Designing an antibody against an MD-2-related lipid-recognition protein

A helical isoleucine, gripped by both antibody chains, marks this site on an MD-2-related lipid-recognition domain-containing protein from the repleta group. Nearby lie a strand with accessible backbone and a loop bearing an arginine.

The target, possibly one domain of the protein: MSIYYWLIIVTLATPTWSEHTRVKSIECHSFDPENIHIRSCILKPVGRGVKDVYVVIKLPKEPVTNATVRLELKHRGYDKPVLYSFTVDACRFMSASNRNILANAFYKFLKFDVYTNLNHSCPFTGELIIDHLRFDKNFNFPVRMSLGNYKLMSYWYTYNVLRITIQLNFEITA

The starting antibody variable domains: VH: DVQLQESGPSLVKPSQTLSLTCSVTGDSITIQYWSWIRKFPGNRLEYMGFVDYDGGAYYNPSLKSRISITRDTSKNQYYLDLNSVTTEDTATYYCANLLLDYWGQGTLVTVSA VL: DIVLTQSPATLSVTPGNSVSLSCRASQSVYSNLHWYQQKSHESPRLLIKYASTLESGIPSRFSGSGSGTDFTLSINSVETEDFGMYFCQQTDSDPLTFGGGTKLEIK

Computed backbone of the complex, before any changes:
């Protein structure tokens, strides 16, 4: 075996499987701004390749006892198909031992119990808070994704009426 | 392209441990969640559990006392161990990702004396 | 555990005709319901995800509909390669469960 064969083997054996997630922007929208007010919806750069998410949304005076969350992952662009999705009853999800597997994967992956006040079952009162949810170089989605630009859409319903959307825009690069 | 390949014994005696390997190529096992599913005679499918991207595991409650799912990132493999098997554990065993859009070819394991 | 009941157990069809397969859940799974095809000596293949989203590479003659507890897989103009087993599967609640299957066979 020549030295060139060894160099080729070493080069071909070098893994390039790393994915890097770059969060680009966050967008929040209230369909009922008089009763559900978006106080903060911010993506802050906090270091090289590191960003923190801050969301504060004032809830209605009446305690929320019925809530459904639909989450969809899509490529950015017009009329893109859903890549991954789940819909959960937020009250049941927080109190049940038999959670939706994909929803639980995202909940744990995003450390929602640490970075949000979505860490107990209904009722929800006061504010919905996401506080310094961090995206850094070690951030990896729990599902396989090709390179490209994506949006993670969340649709928040109370009493079967859409109230809030929170959209996270990000890119997967080599 | 992602490829999954099951390997292990095709015959196991009752009370022994059934041990299977899933070899993954075309993707790193540290990126996704990886599952085991089995299909019994008579076409009944059962989801057995998964190992997540950081090595934690989830198990179907019906199997929790007998099942272990582990991984070896250096070999890009993950494993099923099912303890104290009986003839009722005879099935075709599949490895797959969490969303079940990539499946191995399956391996038939027969449990008999 | 969520029980998924598929009907009919067997469906005989002449190629070229259209069919519908039913899956009923014992409680609401919202749209967390998926459809698989399994031909003899093959692994299951994902056809429809999240009740109605066609998986990449699956022919457009397959479609899915429904939400909550009642779901339908439709095959327009069945082709000979479509014969085999069809399973629904839910991801709403632990443990993940599958339906008992519908066998699609030539009439």
């Amino acid at each position: 075996m020549s030295i060139y064969y060894w160099l080729i083997i070493v080069t071909l054996a070098t893994p390039t499987w790393s994915e890097h997630t770059r969060v680009k922007s966050i967008e929040c929208h209230s369909f009922d701004p008089e009763n559900i007010h978006i106080r903060s919806c911010i993506l802050k750069p906090v270091g090289r390749g590191v960003k923190d998410v801050y969301v504060v949304i004032k809830l209605p005076k009446e305690p929320v006892t019925n809530a459904t969350v639909r989450l969809e992952l899509k490529h950015r662009g017009y009329d893109k198909p859903v890549l991954y999705s789940f819909t959960v009853d937020a009250c049941r999800f927080m109190s049940a031992s038999n959670r939706n597997i994909l929803a639980n994967a995202f909940y744990k992956f995003l450390k929602f119990d640490v970075y949000t006040n979505l860490n107990h079952s209904c009722p929800f009162t006061g504010e919905l808070i996401i506080d310094h949810l961090r995206f850094d170089k070690n951030f990896n989605f729990p599902v396989r994704m090709s390179l490209g630009n994506y949006k993670l859409m969340s649709y928040w319903y109370t009493y079967n009426v859409l109230r809030i959307t929170i959209q996270l825009n990000f890119e997967i690069t080599a | 392209d992602v490829q999954l390949q099951e390997s292990g014994p095709s015959l196991v005696k009752p009370s022994q441990t059934l041990s299977l390997t899933c070899s993954v190529t075309g993707d790193s096992i540290t990126i996704q969640y990886w599952s085991w599913i089995r299909k019994f005679p008579g076409n009944r499918l059962e989801y057995m559990g998964f190992v997540d991207y950081d090595g934690g595991a989830y198990y179907n409650p019906s199997l929790k006392s007998r099942i272990s799912i582990t991984r070896d990132t250096s070999k890009n493999q993950y494993y099923l161990d099912l303890n104290s098997v009986t003839t009722e554990d005879t099935a075709t065993y599949y490895c797959a990702n969490l969303l079940l859009d990539y499946w191995g070819q399956g391996t038939l394991v027969t449990v008999s004396a | 555990d969520i029980v998924l009941t598929q009907s009919p157990a067997t469906l005989s069809v002449t190629p070229g005709n259209s069919v519908s397969l039913s899956c009923r859940a014992s409680q609401s799974v919202y749209s967390n319901l998926h459809w698989y095809q399994q031909k003899s000596h093959e692994s299951p293949r994902l056809l429809i995800k999240y009740a109605s989203t066609l998986e990449s590479g699956i022919p457009s003659r397959f479609s899915g509909s429904g939400s909550g507890t009642d779901f339908t897989l439709s095959i327009n103009s069945v082709e000979t390669e479509d014969f085999g087993m069809y399973f629904c599967q839910q991801t709403d609640s632990d443990p993940l469960t599958f339906g008992g299957g519908t066998k699609l066979e030539i009439k």

All structures and binding effects described here come from computational prediction, and none from experiment. Residues are numbered sequentially along each chain, not by an antibody convention. Each trial is compared with the working design, the best found up to that point.

1. What does light-chain T53I do? It ranks lower. In the second light-chain loop, threonine only grazes target V82, whereas isoleucine rests against it, and light-chain Y30 gains a hydrogen bond to target D89. These added contacts do not explain the drop, and the threonine stays.

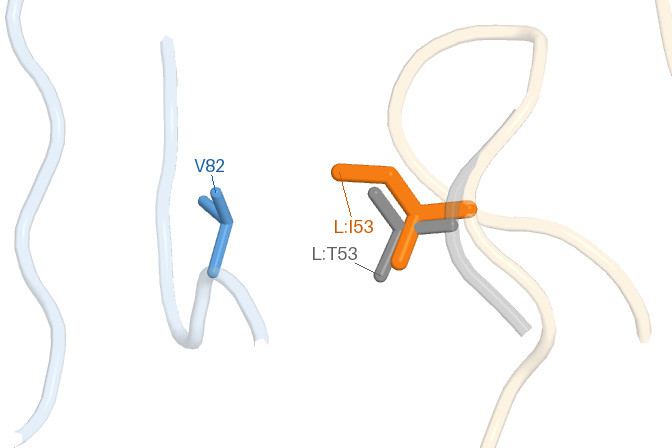
Light-chain T53I beside target V82, with the old side chain gray, the new one orange and the target blue. In every panel, a dashed line is a polar contact in that particular model; only those that persist from model to model count as bonds in the text.

2. How does heavy-chain I31P/Y33T/L99Y fare? Predicted affinity is far lower. In the working design, heavy-chain I31 skims target residues 141 to 143, heavy-chain Y33 lies against target A105 and P142, and heavy-chain L99 meets target Y84 and L102. The variant cannot be placed reliably, so its contacts are unknown. A stiffened loop, a lost ring or crowding could each be responsible, and none of the replacements is kept.

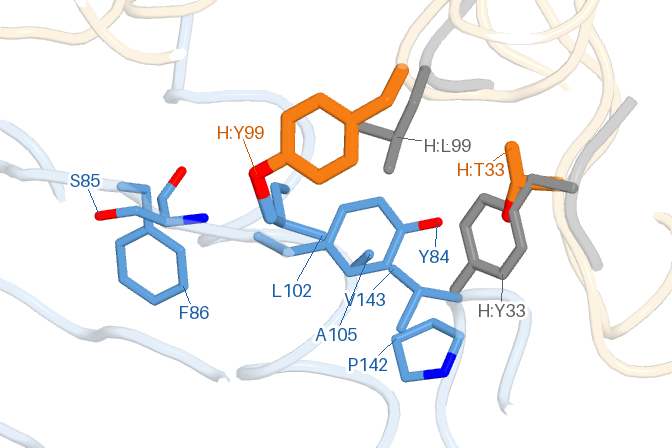
Heavy-chain Y33T/L99Y with target Y84, L102, A105 and P142.

3. What follows from heavy-chain D27E with light-chain K49R? Computed binding goes down, and both are discarded. Glutamate still touches target R144 but loses the salt bridge that aspartate makes. The framework arginine keeps lysine's hydrogen bond to the backbone of target L83, while light-chain D94 loses a backbone bond to target N98. Both charges are preserved, which suggests that side-chain length or shape matters.

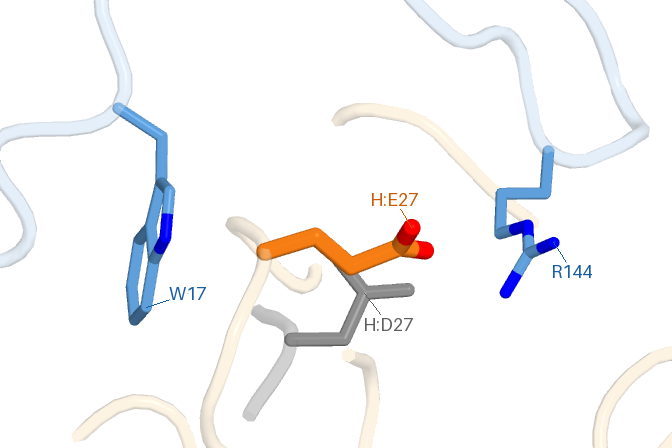
Heavy-chain D27E with target W17 and R144.

4. What about heavy-chain D27K/Y33V? The pair ranks lower and is set aside. Lysine forms a salt bridge with target E19 in place of the one to R144, and valine hardly reaches target A105 and P142, which tyrosine covers. The backbone bond to target N98 also goes. These losses apparently outweigh new hydrogen bonds from heavy-chain Y53 to the backbone of target K108 and F109.

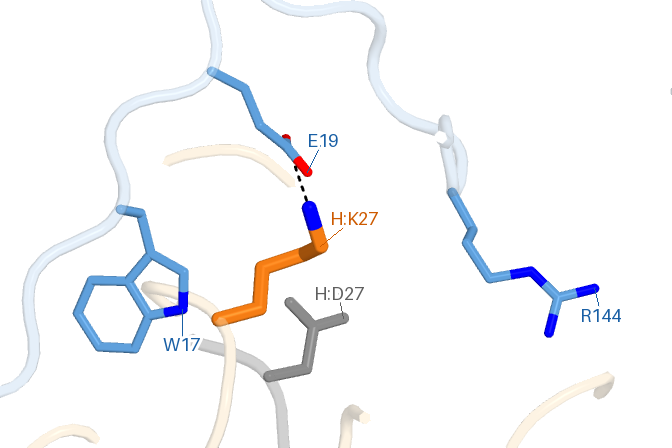
Heavy-chain D27K with target W17, E19 and R144.

5. Where does light-chain K49M/Y50Q land? It ranks far lower. The original lysine and tyrosine hydrogen-bond to the target strand's backbone at L83 and S85, and the ring lies against target Y84 and S85. No dependable complex emerges for the variant. Methionine cannot donate lysine's bond and glutamine has no ring, so the hold on the strand probably suffers. Neither is retained.

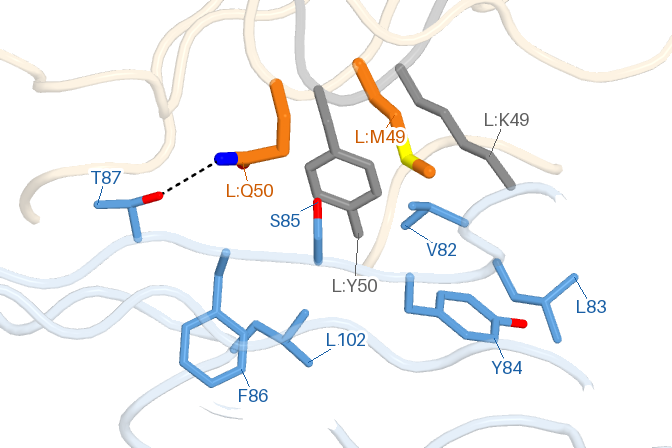
Light-chain K49M/Y50Q with target L83, Y84 and S85.

6. What is the effect of heavy-chain D27L/L98T? Computed binding goes down sharply, so the working design stands. The replacements remove the charge paired with target R144 and shrink a side chain that presses on target I101. Either could be costly, but the variant's position on the target is too uncertain to show new contacts.

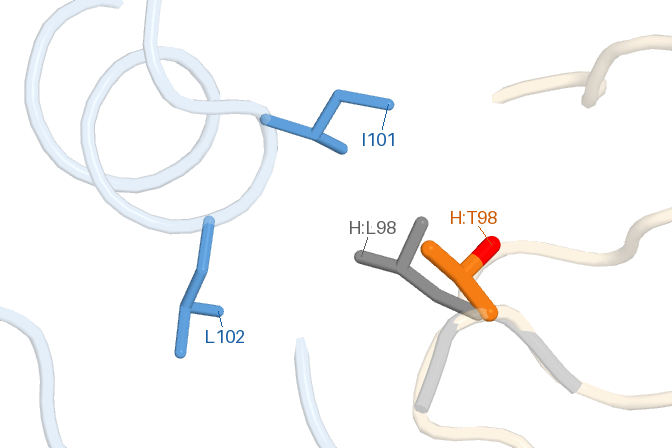
Heavy-chain L98T, overlaid on the earlier design's pose, with target I101 and L102.

7. What happens with heavy-chain I31R? Predicted affinity is higher. Isoleucine, in the first heavy-chain loop, only brushes target F141, P142 and V143, while arginine reaches target E19 and forms a salt bridge. Heavy-chain D101 also gains a hydrogen bond to target Y84, although the backbone bond to target N98 is lost. The likely benefit is a new charge pair from an underused position. I31R joins the working design.

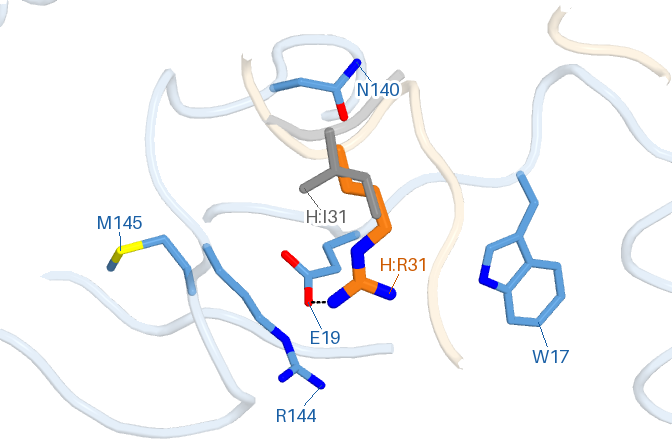
Heavy-chain I31R with target E19, N140 and R144.

8. How does light-chain Y30F/D94S compare? It ranks higher, and both are carried forward. Phenylalanine extends tyrosine's contact with target T87 to V88 and D89. Serine keeps aspartate's bonds to the backbone of target R99, restores the backbone bond to target N98 and touches target I101. Shedding a hydroxyl and a charge may let these loops settle closer, though their contributions cannot be separated.

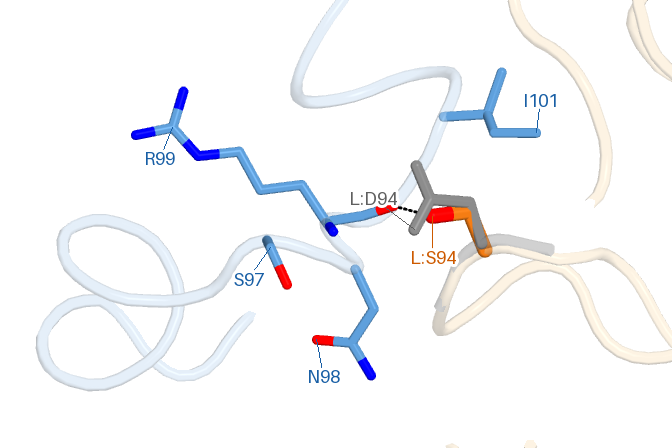
Light-chain D94S with target N98, R99 and I101.

9. What comes of heavy-chain Q32Y/Y53P with light-chain S31E? Computed binding goes up. The new tyrosine adds target P142 to glutamine's contacts with V143 and R144, and glutamate hydrogen-bonds to target T87 where serine has no lasting contact. Proline gives up target F109, and heavy-chain D101 loses its bond to target Y84, but heavy-chain D52 gains a salt bridge with target K108. Broader packing and new polar pairs plausibly repay the losses. All three enter the working design.

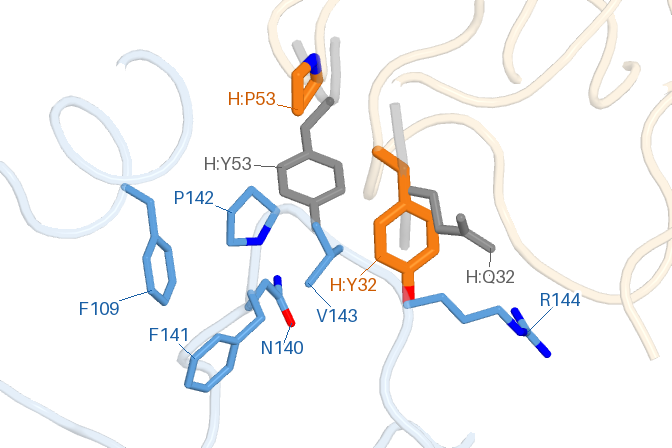
Heavy-chain Q32Y/Y53P with target F109, P142, V143 and R144.

10. What does light-chain F30L/T53S change? Predicted affinity is much lower, and neither is kept. Leucine holds target T87 but loses phenylalanine's contact with V88. Threonine lightly touches target P81 and V82, and serine only V82. A flat ring may cover the strand better, although the visible changes are small for so large a drop.

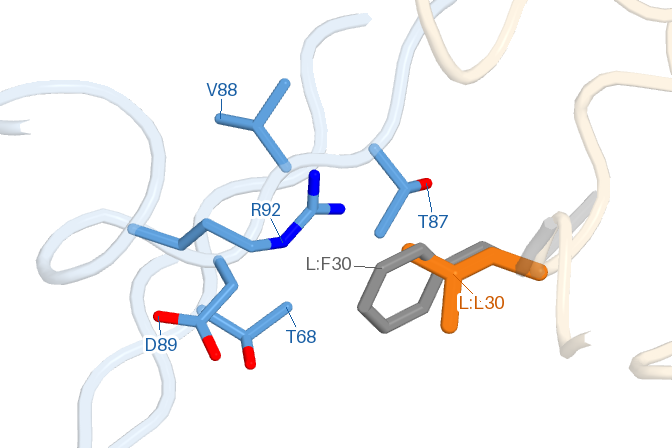
Light-chain F30L with target T87, V88 and D89.

11. How about heavy-chain L99R with light-chain N32T/S93R? The combination ranks far lower and is dropped. Heavy-chain R99 keeps contact with target Y84 but leaves L102, and it bonds to the backbone of target L83 while light-chain K49 lets go of it. Threonine loses asparagine's bond to the backbone of target T87. Light-chain R93, replacing a scarcely engaged serine, meets target N98 but sits near target R92. Charge repulsion and a loosened strand are both plausible causes.

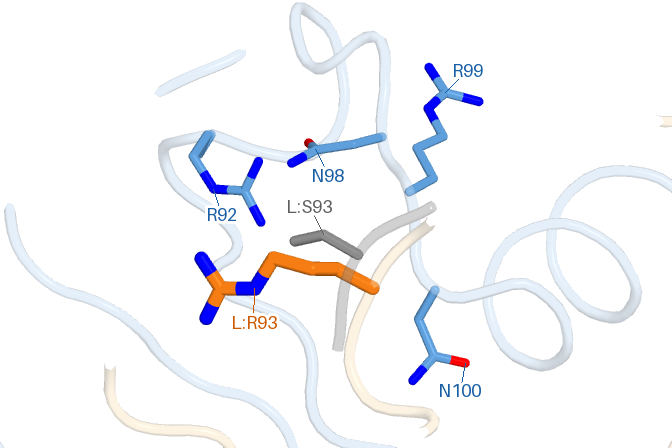
Light-chain S93R with target R92, N98, R99 and N100.

12. What results from heavy-chain F50L with light-chain K49R/Y50F? Computed binding goes down. Leucine still contacts target I101, but light-chain S94 no longer does. Arginine loses the backbone bond to target L83, and phenylalanine stays against target Y84 and S85 without tyrosine's backbone bond. The missing bonds may explain the result, despite a new one from light-chain E31 to the backbone of target T87. The working design is unchanged.

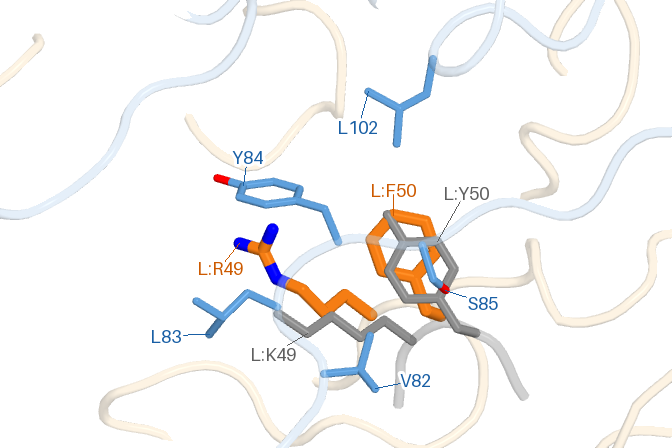
Light-chain K49R/Y50F with target L83, Y84, S85 and L102.

13. Where does heavy-chain L99T with light-chain T91S lead? Predicted affinity is higher, and both are adopted. Threonine keeps leucine's contacts with target Y84 and L102, and light-chain position 91 still bonds to target N100 through its own backbone. Heavy-chain L98 now also reaches target L102. The smaller side chains may allow a closer fit, but neither replacement is tested alone.

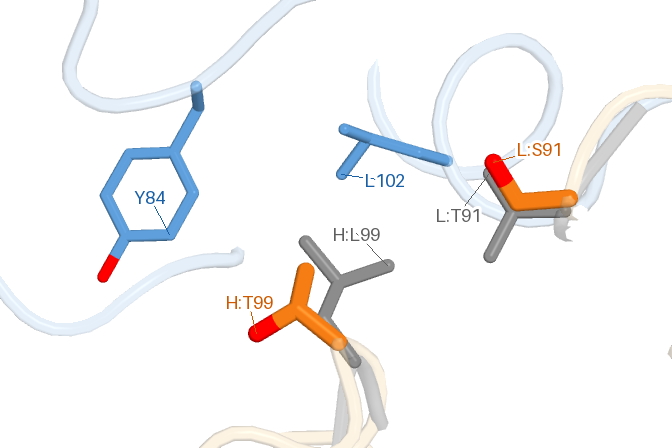
Heavy-chain L99T and light-chain T91S with target Y84 and L102.

14. How does heavy-chain G26L/Y33M with light-chain D92K turn out? Computed binding goes down steeply, and none is kept. Leucine, like glycine, only grazes the target, while methionine keeps tyrosine's contact with target A105 and adds F109. Lysine loses aspartate's salt bridge to target R92. The bridge from heavy-chain R31 to target E19 also disappears, along with some packing at target T87 and L102. Charge reversal is a reasonable suspect, though it is not isolated.

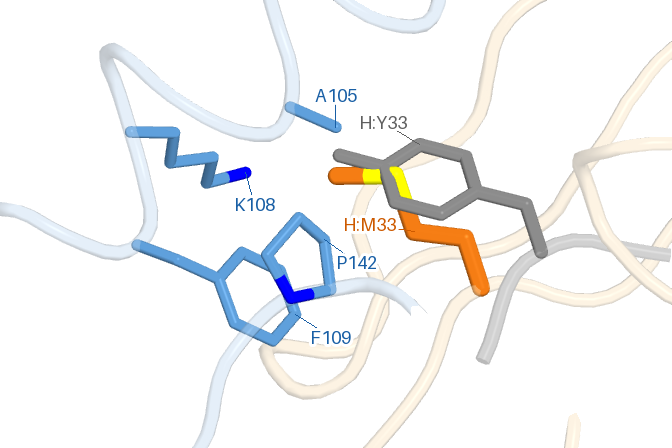
Heavy-chain Y33M with target A105, K108, F109 and P142.

The best design overall comes from trial 13 and carries heavy-chain I31R/Q32Y/Y53P/L99T and light-chain Y30F/S31E/T91S/D94S. It ranks far higher than the start, and its interface is predicted with confidence.

Its sequence: VH: DVQLQESGPSLVKPSQTLSLTCSVTGDSITRYYWSWIRKFPGNRLEYMGFVDPDGGAYYNPSLKSRISITRDTSKNQYYLDLNSVTTEDTATYYCANLTLDYWGQGTLVTVSA VL: DIVLTQSPATLSVTPGNSVSLSCRASQSVFENLHWYQQKSHESPRLLIKYASTLESGIPSRFSGSGSGTDFTLSINSVETEDFGMYFCQQSDSSPLTFGGGTKLEIK

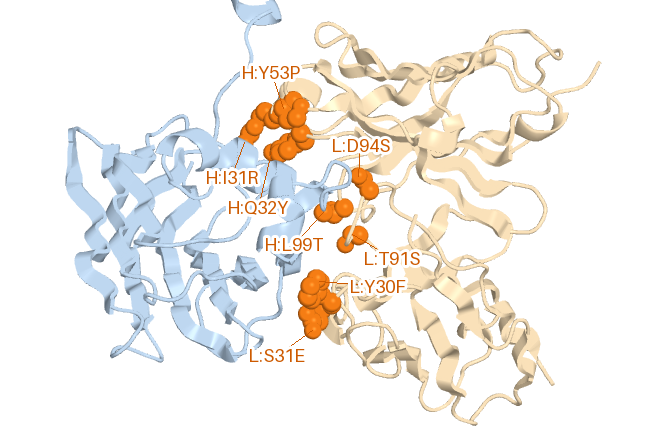
The whole final complex, with the target pale blue, the binder pale orange and side chains that differ from the start as orange spheres.

What does this target want from a binder? At target I101 and L102, the predictions favor nonpolar cover from heavy-chain F50 and L98 and light-chain L96, with compact neighbors at heavy-chain 99 and light-chain 91 and 94. The third light-chain loop adds backbone bonds to target N98 through N100. Along the target strand, they favor rings at light-chain F30 and Y50, and side chains that hydrogen-bond to its backbone at light-chain N32, K49 and Y50. Heavy-chain Y32 covers target P142 through R144, and heavy-chain Y33 covers target A105.

Around this core, the predictions favor complementary charges: heavy-chain D27, R31 and D52 facing target R144, E19 and K108, and light-chain D92 facing target R92. They disfavor designs that break these pairs, put positive charge near target R92, enlarge heavy-chain 99, or remove the rings at heavy-chain 33 or light-chain 30 and 50. Among the gains only heavy-chain I31R is tested alone, so the other preferences are inferred from combined replacements and modelled contacts.